The starting design was a 63-residue helical minibinder directed at a chagasin domain-containing protein (proteinase inhibitor family I42) from Actinomycetes. All structures and binding effects described here were predicted by models, not observed in experiments.

Target: MKVRLLATVAALILSTVLGCHFESRNPPSTKTLQVPMNDVLTQSDISQNITLAVGNTLVVQLGSNYTTPYRWTPDAKIGDSAIVKQTSHEFVPPTSDALGAPGTEVWTFAALKPGSTTITTSYSSFVDKNAKPACTYTLSVTVR

Starting binder: QEFSKEIKKKAYRKLYPFAEKNGREIDEEQIDRIFDLIEKNGFNDEAALRFFLFLLLYVEQRQ

In silico complex, binder last:
């Protein structure tokens, strides 16, 4: 038998409340933003906005073609890292088997504290580091 | 000359045999848009072509 049971990590939360009021937060949720590859290839600047609650996960999916010398900057620039932080970045290959088919670069962020900030990344050549970015993505984030 | 028809033709001469050998289709629309992107941003010499072909064939093999 080659099947292994996945270990389930149970988080034990011990809380003692003595006359204190705690605001319950909403259940964690994931919000997703998408920019298709055709927009990346035809627009020099793309702007989006989103509102999150503390504890939300944000997923940003940008079209990207790893068969080219172009990449999004993997560590996004965050205006105020106390408000949001980047938790991951990965490349998701295309679902098509065709040569040259585009994939997707995917970032995740955690909403940490109420406030407003920006997230920025640019689709740039790693062959010609002096060239201007082909596309710049700017996200305005409000955490409530 | 930017990416000329000759440079693009040279790239496809390498891509079509590879695609046939591996039973793969070619997304020509996307590849042509990538050539346009590279030309628009100043990568229009033989070195840029060689690097593009390397990535296309190498990355696809790793998938």
């Amino acid at each position: 038998m080659k099947v292994r049971l996945l270990a389930t990590v149970a988080a034990l939360i011990l809380s003692t409340v003595l006359g204190c009021h705690f605001e319950s937060r909403n259940p964690p949720s994931t919000k997703t933003l998408q920019v298709p590859m055709n927009d990346v290839l035809t627009q020099s600047d793309i702007s989006q906005n989103i509102t999150l609650a503390v504890g939300n996960t944000l997923v940003v999916q940008l079209g990207s073609n790893y068969t080219t010398p172009y990449r999004w900057t993997p560590d996004a620039k965050i205006g105020d890292s106390a408000i949001v932080k980047q938790t991951s970045h990965e490349f998701v290959p295309p679902t098509s088997d065709a040569l040259g088919a585009p994939g997707t670069e995917v970032w995740t962020f955690a909403a940490l504290k109420p406030g407003s900030t920006t997230i920025t990344t640019s689709y740039s050549s790693f062959v010609d580091k002096n060239a201007k970015p082909a596309c710049t993505y700017t996200l305005s984030v409000t955490v409530r | 000359q930017e990416f000329s028809k000759e440079i693009k033709k040279k790239a496809y001469r390498k891509l079509y045999p590879f695609a046939e050998k591996n039973g793969r289709e070619i997304d020509e629309e996307q590849i042509d848009r990538i050539f346009d992107l590279i030309e628009k941003n100043g990568f229009n010499d033989e070195a840029a072509l060689r690097f593009f072909l390397f990535l296309l064939l190498y990355v696809e093999q790793r998938q």

The binder's first loop lay along target residues D97 to P102, with E25 and D27 hydrogen bonding to target L99, backbone to backbone. Its second helix crossed target L41, T68 and Y70, and F51 in its third helix rested on target P69. Each variant was compared with the parent, the best design up to that point.

## E25Y

Binder loop residue E25 met target L99 through its backbone. Predicted affinity for E25Y was lower than for the parent, and no reliable pose emerged. Tyrosine can make the same backbone bond, so the contacts did not explain the loss.

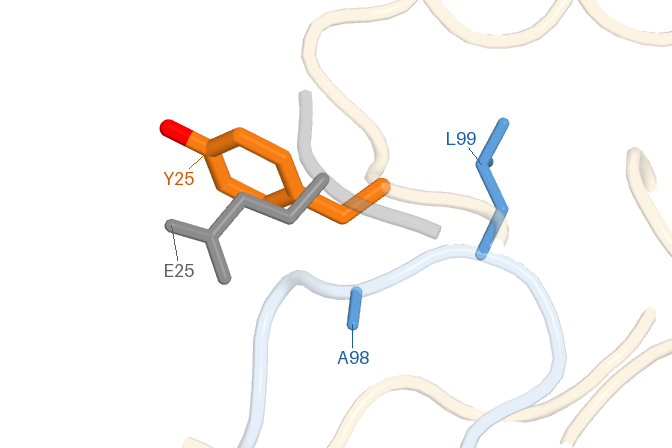
E25Y overlaid on the parent's pose near target A98 and L99, with the old side chain gray, the new one orange and target residues blue. Throughout, dashed lines are the polar contacts of just the one model drawn; the text follows the consensus of the predictions, so the two can differ.

## R24I and I38F

Binder R24 hydrogen bonded to the backbone of target D97 and lay against D97 and L99, while I38 in the second helix only grazed target Y70. This variant was predicted to bind worse. It could not be placed with confidence, and neither mutation could be singled out.

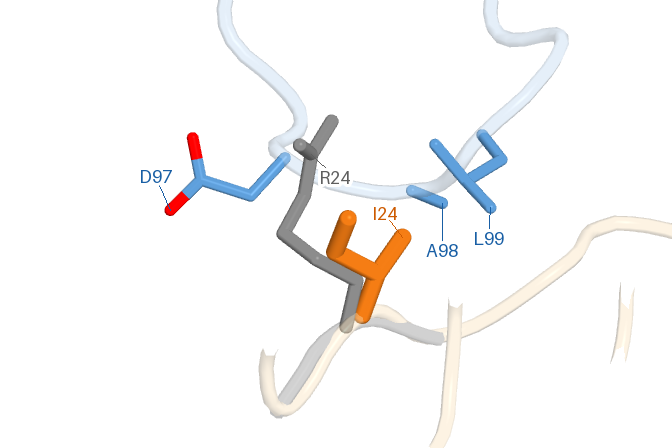
R24I overlaid on the parent's pose beside target D97, A98 and L99.

## E25L and F43S

Binder E25 was replaced together with F43, a loop residue resting against target Y70, S125 and D128. The variant was a weaker predicted hit, with no dependable pose. Serine may have left Y70 poorly covered, but the mutation at 25 could equally have been responsible.

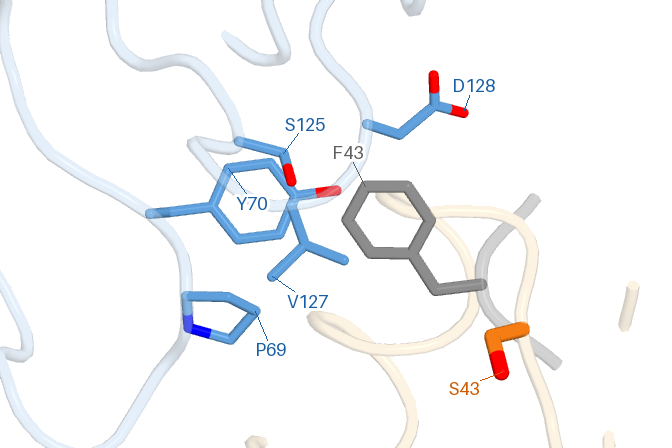
F43S overlaid on the parent's pose among target P69, Y70, S125, V127 and D128.

## N41Q

Binder N41, in the second helix, made only faint contact with target Y70, K132 and A134. The computed outcome was a gain in binding. Q41 hydrogen bonded to target Y70 and the K132 backbone and settled against A134, although binder Q30 lost touch with target G100. The extra methylene probably brought the amide within reach of these partners. This variant became the parent.

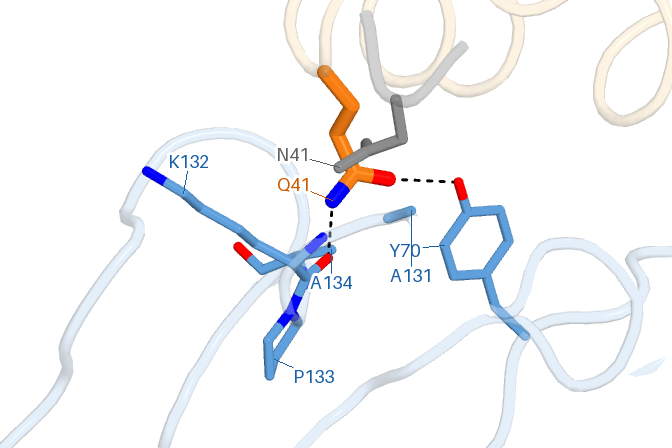
N41Q with target Y70, A131, K132, P133 and A134.

## D27E and I31V

Binder loop residue D27 shared a backbone hydrogen bond with target L99 and touched A101, and I31 in the second helix covered target G100. The pair was predicted to hurt binding severely, and no trustworthy pose was found. Lengthening one side chain while shortening the other may have spoiled a close fit to this target loop.

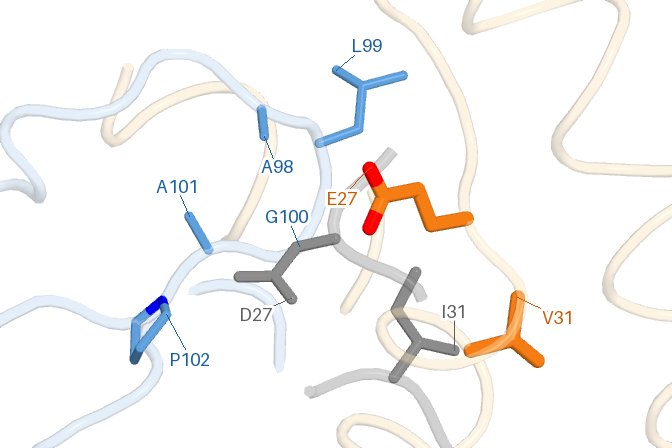
D27E and I31V overlaid on the parent's pose along target A98 to P102.

## L56I

Binder L56, in the third helix, had no persistent target contact. Predicted affinity for L56I was similar to the parent's. I56 reached target T67, apparently to little effect, and was not retained.

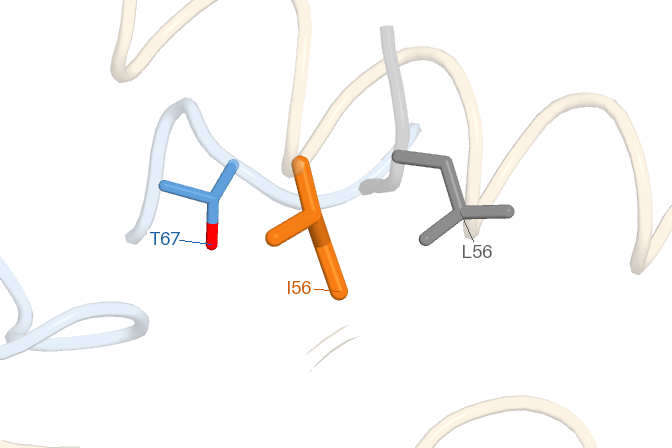
L56I near target T67, with the parent overlaid on the variant's pose.

## L37F

Binder L37, in the second helix, lay against target Y70 and A134. The L37F interface was modelled as binding better. F37 kept those contacts and added target L41 and Y123. Elsewhere, binder F43 gained contact with target Y70 and I34 lost contact with target L41. The larger ring probably filled this hydrophobic patch more completely, and it was carried forward.

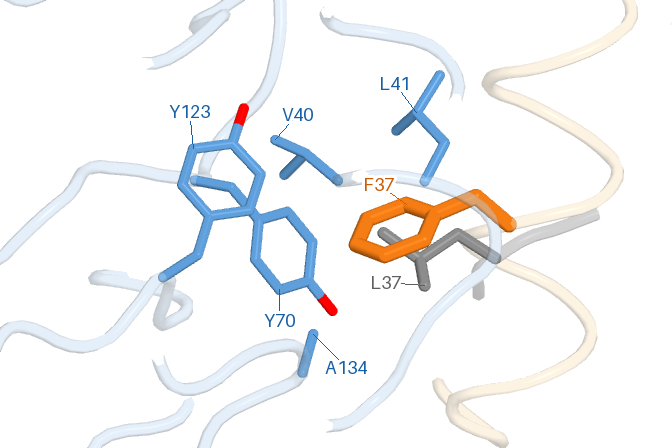
L37F among target V40, L41, Y70, Y123 and A134.

## A19V and F51L

Binder A19, in the first helix, brushed target L99, and F51 sat against target P69, F126 and V127. The variant was a far weaker predicted hit and had no reliable pose. Losing the ring at 51 or crowding at 19 could have been the cause.

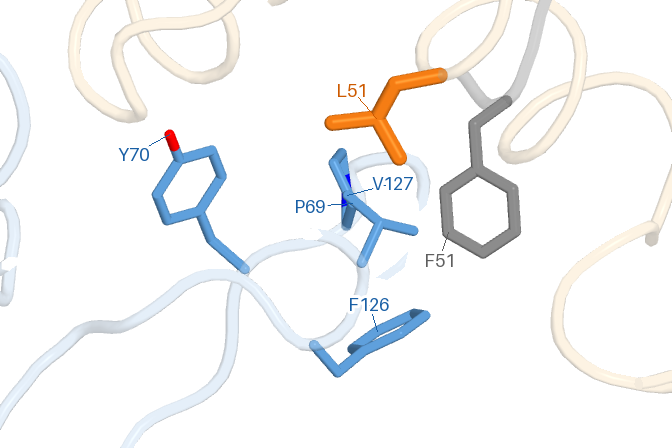
F51L overlaid on the parent's pose beside target P69, Y70, F126 and V127.

## K40R

Binder K40, in the second helix, lightly touched target L41 and T42. The predicted outcome was no real change in binding. R40 remained just as peripheral, and binder F43 lost contact with target Y70. Exchanging positive side chains at this edge seemed to matter little, and K40 stayed.

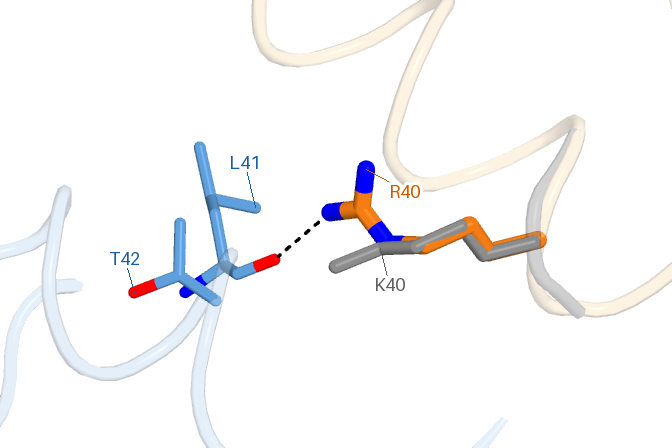
K40R beside target L41 and T42.

## I38F and F43Y

Binder I38 scarcely reached target Y70, whereas F43 leaned on target Y70, S125 and D128. Together the mutations were predicted to help binding. F38 spread across target T68, P69 and Y70, and Y43 touched Y70 and hydrogen bonded to it. Binder K40 also bonded to the target T42 backbone, while F52 left target T68.

Closer enclosure of Y70 was the likely benefit, though neither mutation was tested alone. The earlier predicted loss with I38F may therefore have reflected R24I or the different parent. Both mutations were kept.

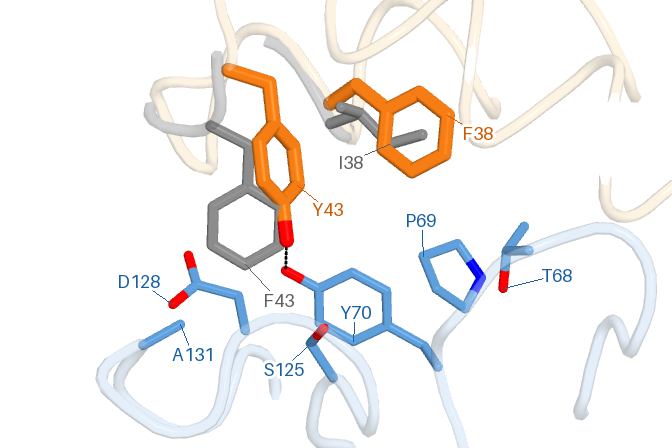
I38F and F43Y with target T68, P69, Y70, S125, D128 and A131.

## F51Y and L56F

In this parent, binder F51 contacted target P69 and V127, and L56 contacted target T67 and L99. Predicted affinity for the variant was about the same. Y51 only skimmed target T67, F56 had no lasting contact, and binder L55 lost target T68. The contacts did not explain why these losses were tolerated. The parent was unchanged.

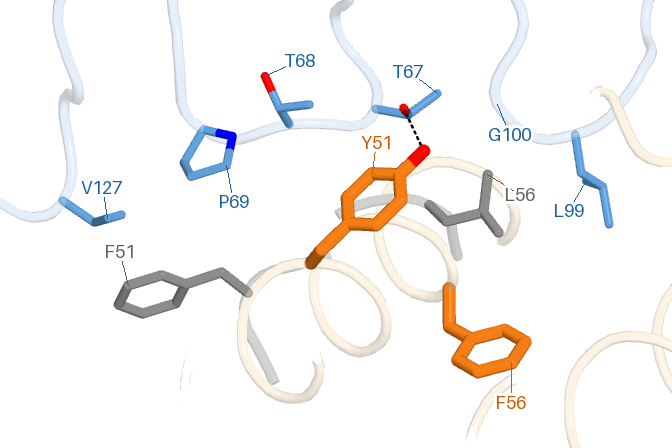
F51Y and L56F with target T67, T68, P69, L99, G100 and V127.

## R33A and L55R

Binder R33, in the second helix, hydrogen bonded to target N38, and L55 in the third lay against target T67, T68, P69 and F126. The variant was predicted to bind better. A33 merely grazed target L41, while R55 hydrogen bonded to the target Y66 backbone and stayed against T67.

Binder E25, A47 and A48 gained contacts with target A98, V127 and P69, respectively, while I26, F38 and F51 lost those with L99, P69 and V127. Arginine's reach to the backbone may have helped reseat the third helix, but the contribution of R33A was not isolated. This variant became the parent.

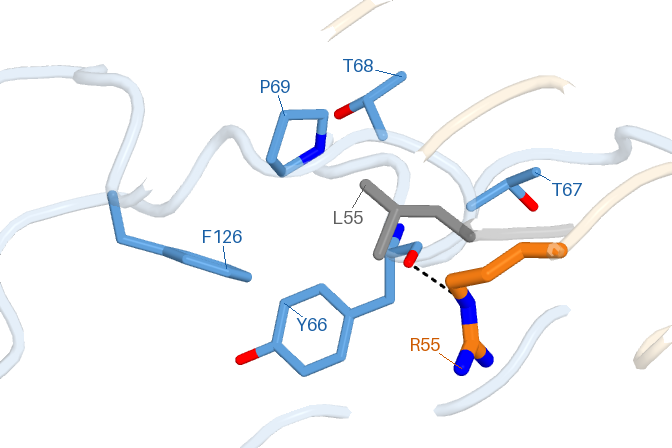
L55R with target Y66, T67, T68, P69 and F126.

## F52H

Binder F52, in the third helix, covered target T67 and T68. The F52H binder was a weaker predicted hit. H52 retained only T67. Binder F38 regained target P69, but A47 and A48 lost their contacts, E60 lost a hydrogen bond to target T67, and R55 approached the like-charged target R71. The smaller, more polar ring probably supported this helix less well.

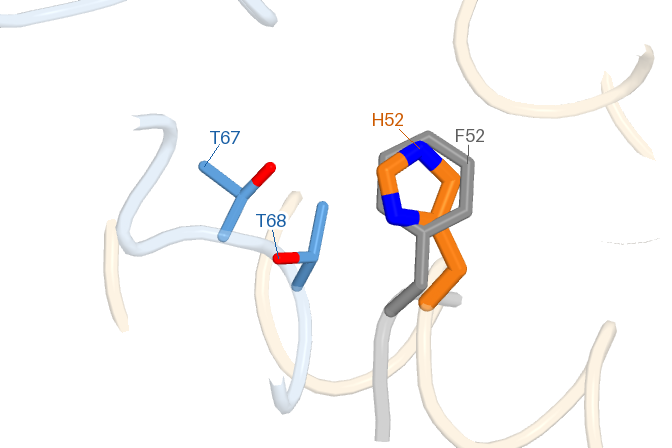
F52H beside target T67 and T68.

## R24K

Binder R24 still bonded to the target D97 backbone and touched L99. The computed outcome of R24K was essentially unchanged binding. K24 made only slight contact with D97, suggesting that the hydrogen bond was dispensable here. R24 was retained.

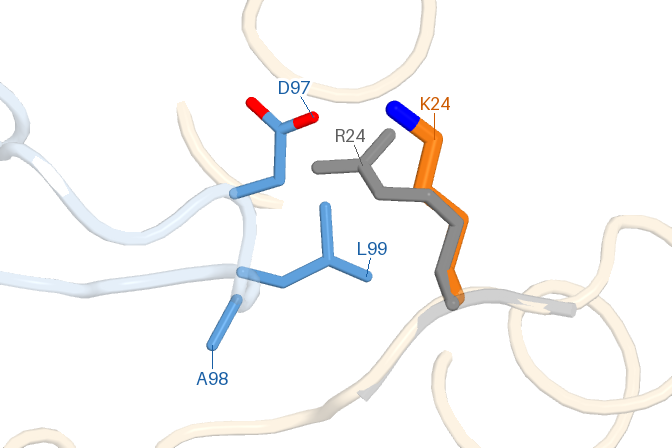
R24K near target D97, A98 and L99.

## R24K and L56I

Binder R24, contacting target D97 and L99, was mutated along with L56, which also touched L99. The combination was predicted to hurt binding. K24 and I56 both met L99, and I56 added target T67. Binder F38 regained target P69, but E25, A47 and A48 lost side-chain contacts and R55 neared target R71.

Each mutation had appeared neutral alone, although L56I was tested in an earlier parent. The resemblance to F52H suggested a similar unfavorable shift of the third helix.

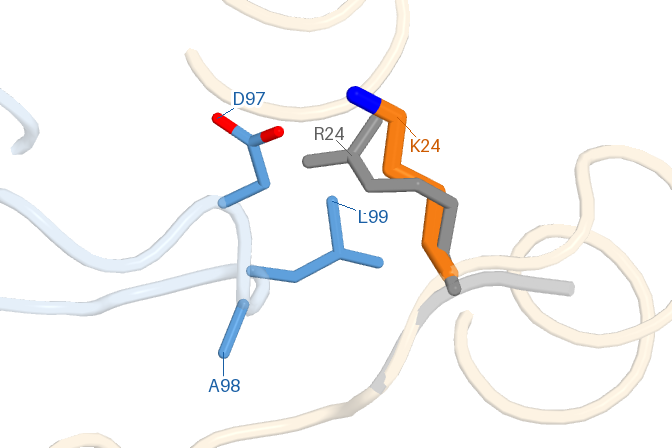
R24K in the double mutant, near target D97, A98 and L99.

## I26L

Binder loop residue I26 was only loosely in touch with target A98 and L99. Predicted affinity for I26L was comparable to the parent's. L26 settled against L99 and binder I34 regained target L41, but E25 lost target A98, and I31 and E60 lost target G100. These gains and losses may have cancelled, and the mutation was not kept.

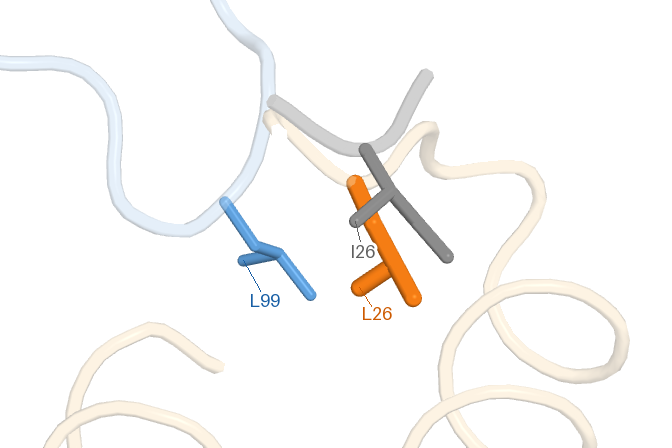
I26L beside target L99.

## Final design and target preferences

The best design was the R33A and L55R variant, which also carried L37F, I38F, N41Q and F43Y. It was predicted to bind far better than the starting design, with a confidently modelled interface.

Final binder: QEFSKEIKKKAYRKLYPFAEKNGREIDEEQIDAIFDFFEKQGYNDEAALRFFLFRLLYVEQRQ

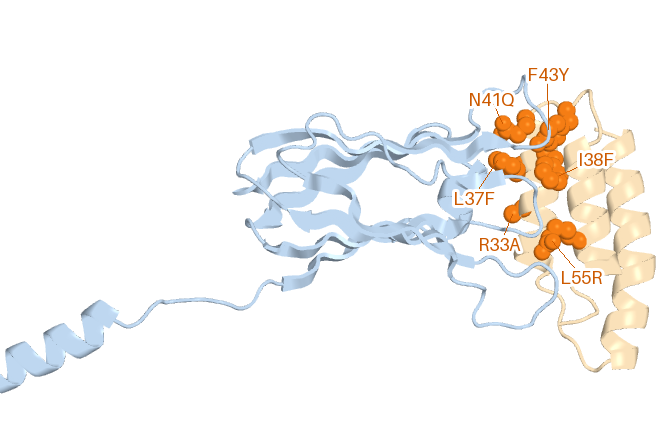
The final complex, with the target pale blue, the binder pale orange and side chains that differ from the start as orange spheres.

The predictions favored aromatic coverage of the target around Y70. Binder F37 filled the patch formed by target L41, Y70, Y123 and A134, while F38, F51 and F52 covered the stretch from T67 to Y70. Polar groups were favored where they could reach a partner, as binder R55 did at the target Y66 backbone. Q41 and Y43 fit this pattern when introduced, although their hydrogen bonds were not among the final model's main contacts.

The target loop around L99 was held by the backbones of binder E25 and D27, with hydrophobic support from F18, I31 and L56. The predictions favored keeping these residues and avoiding tyrosine at 25, histidine at 52, and poses that brought binder R55 near target R71. Even conservative pairs could be costly in the models, especially D27E with I31V and A19V with F51L.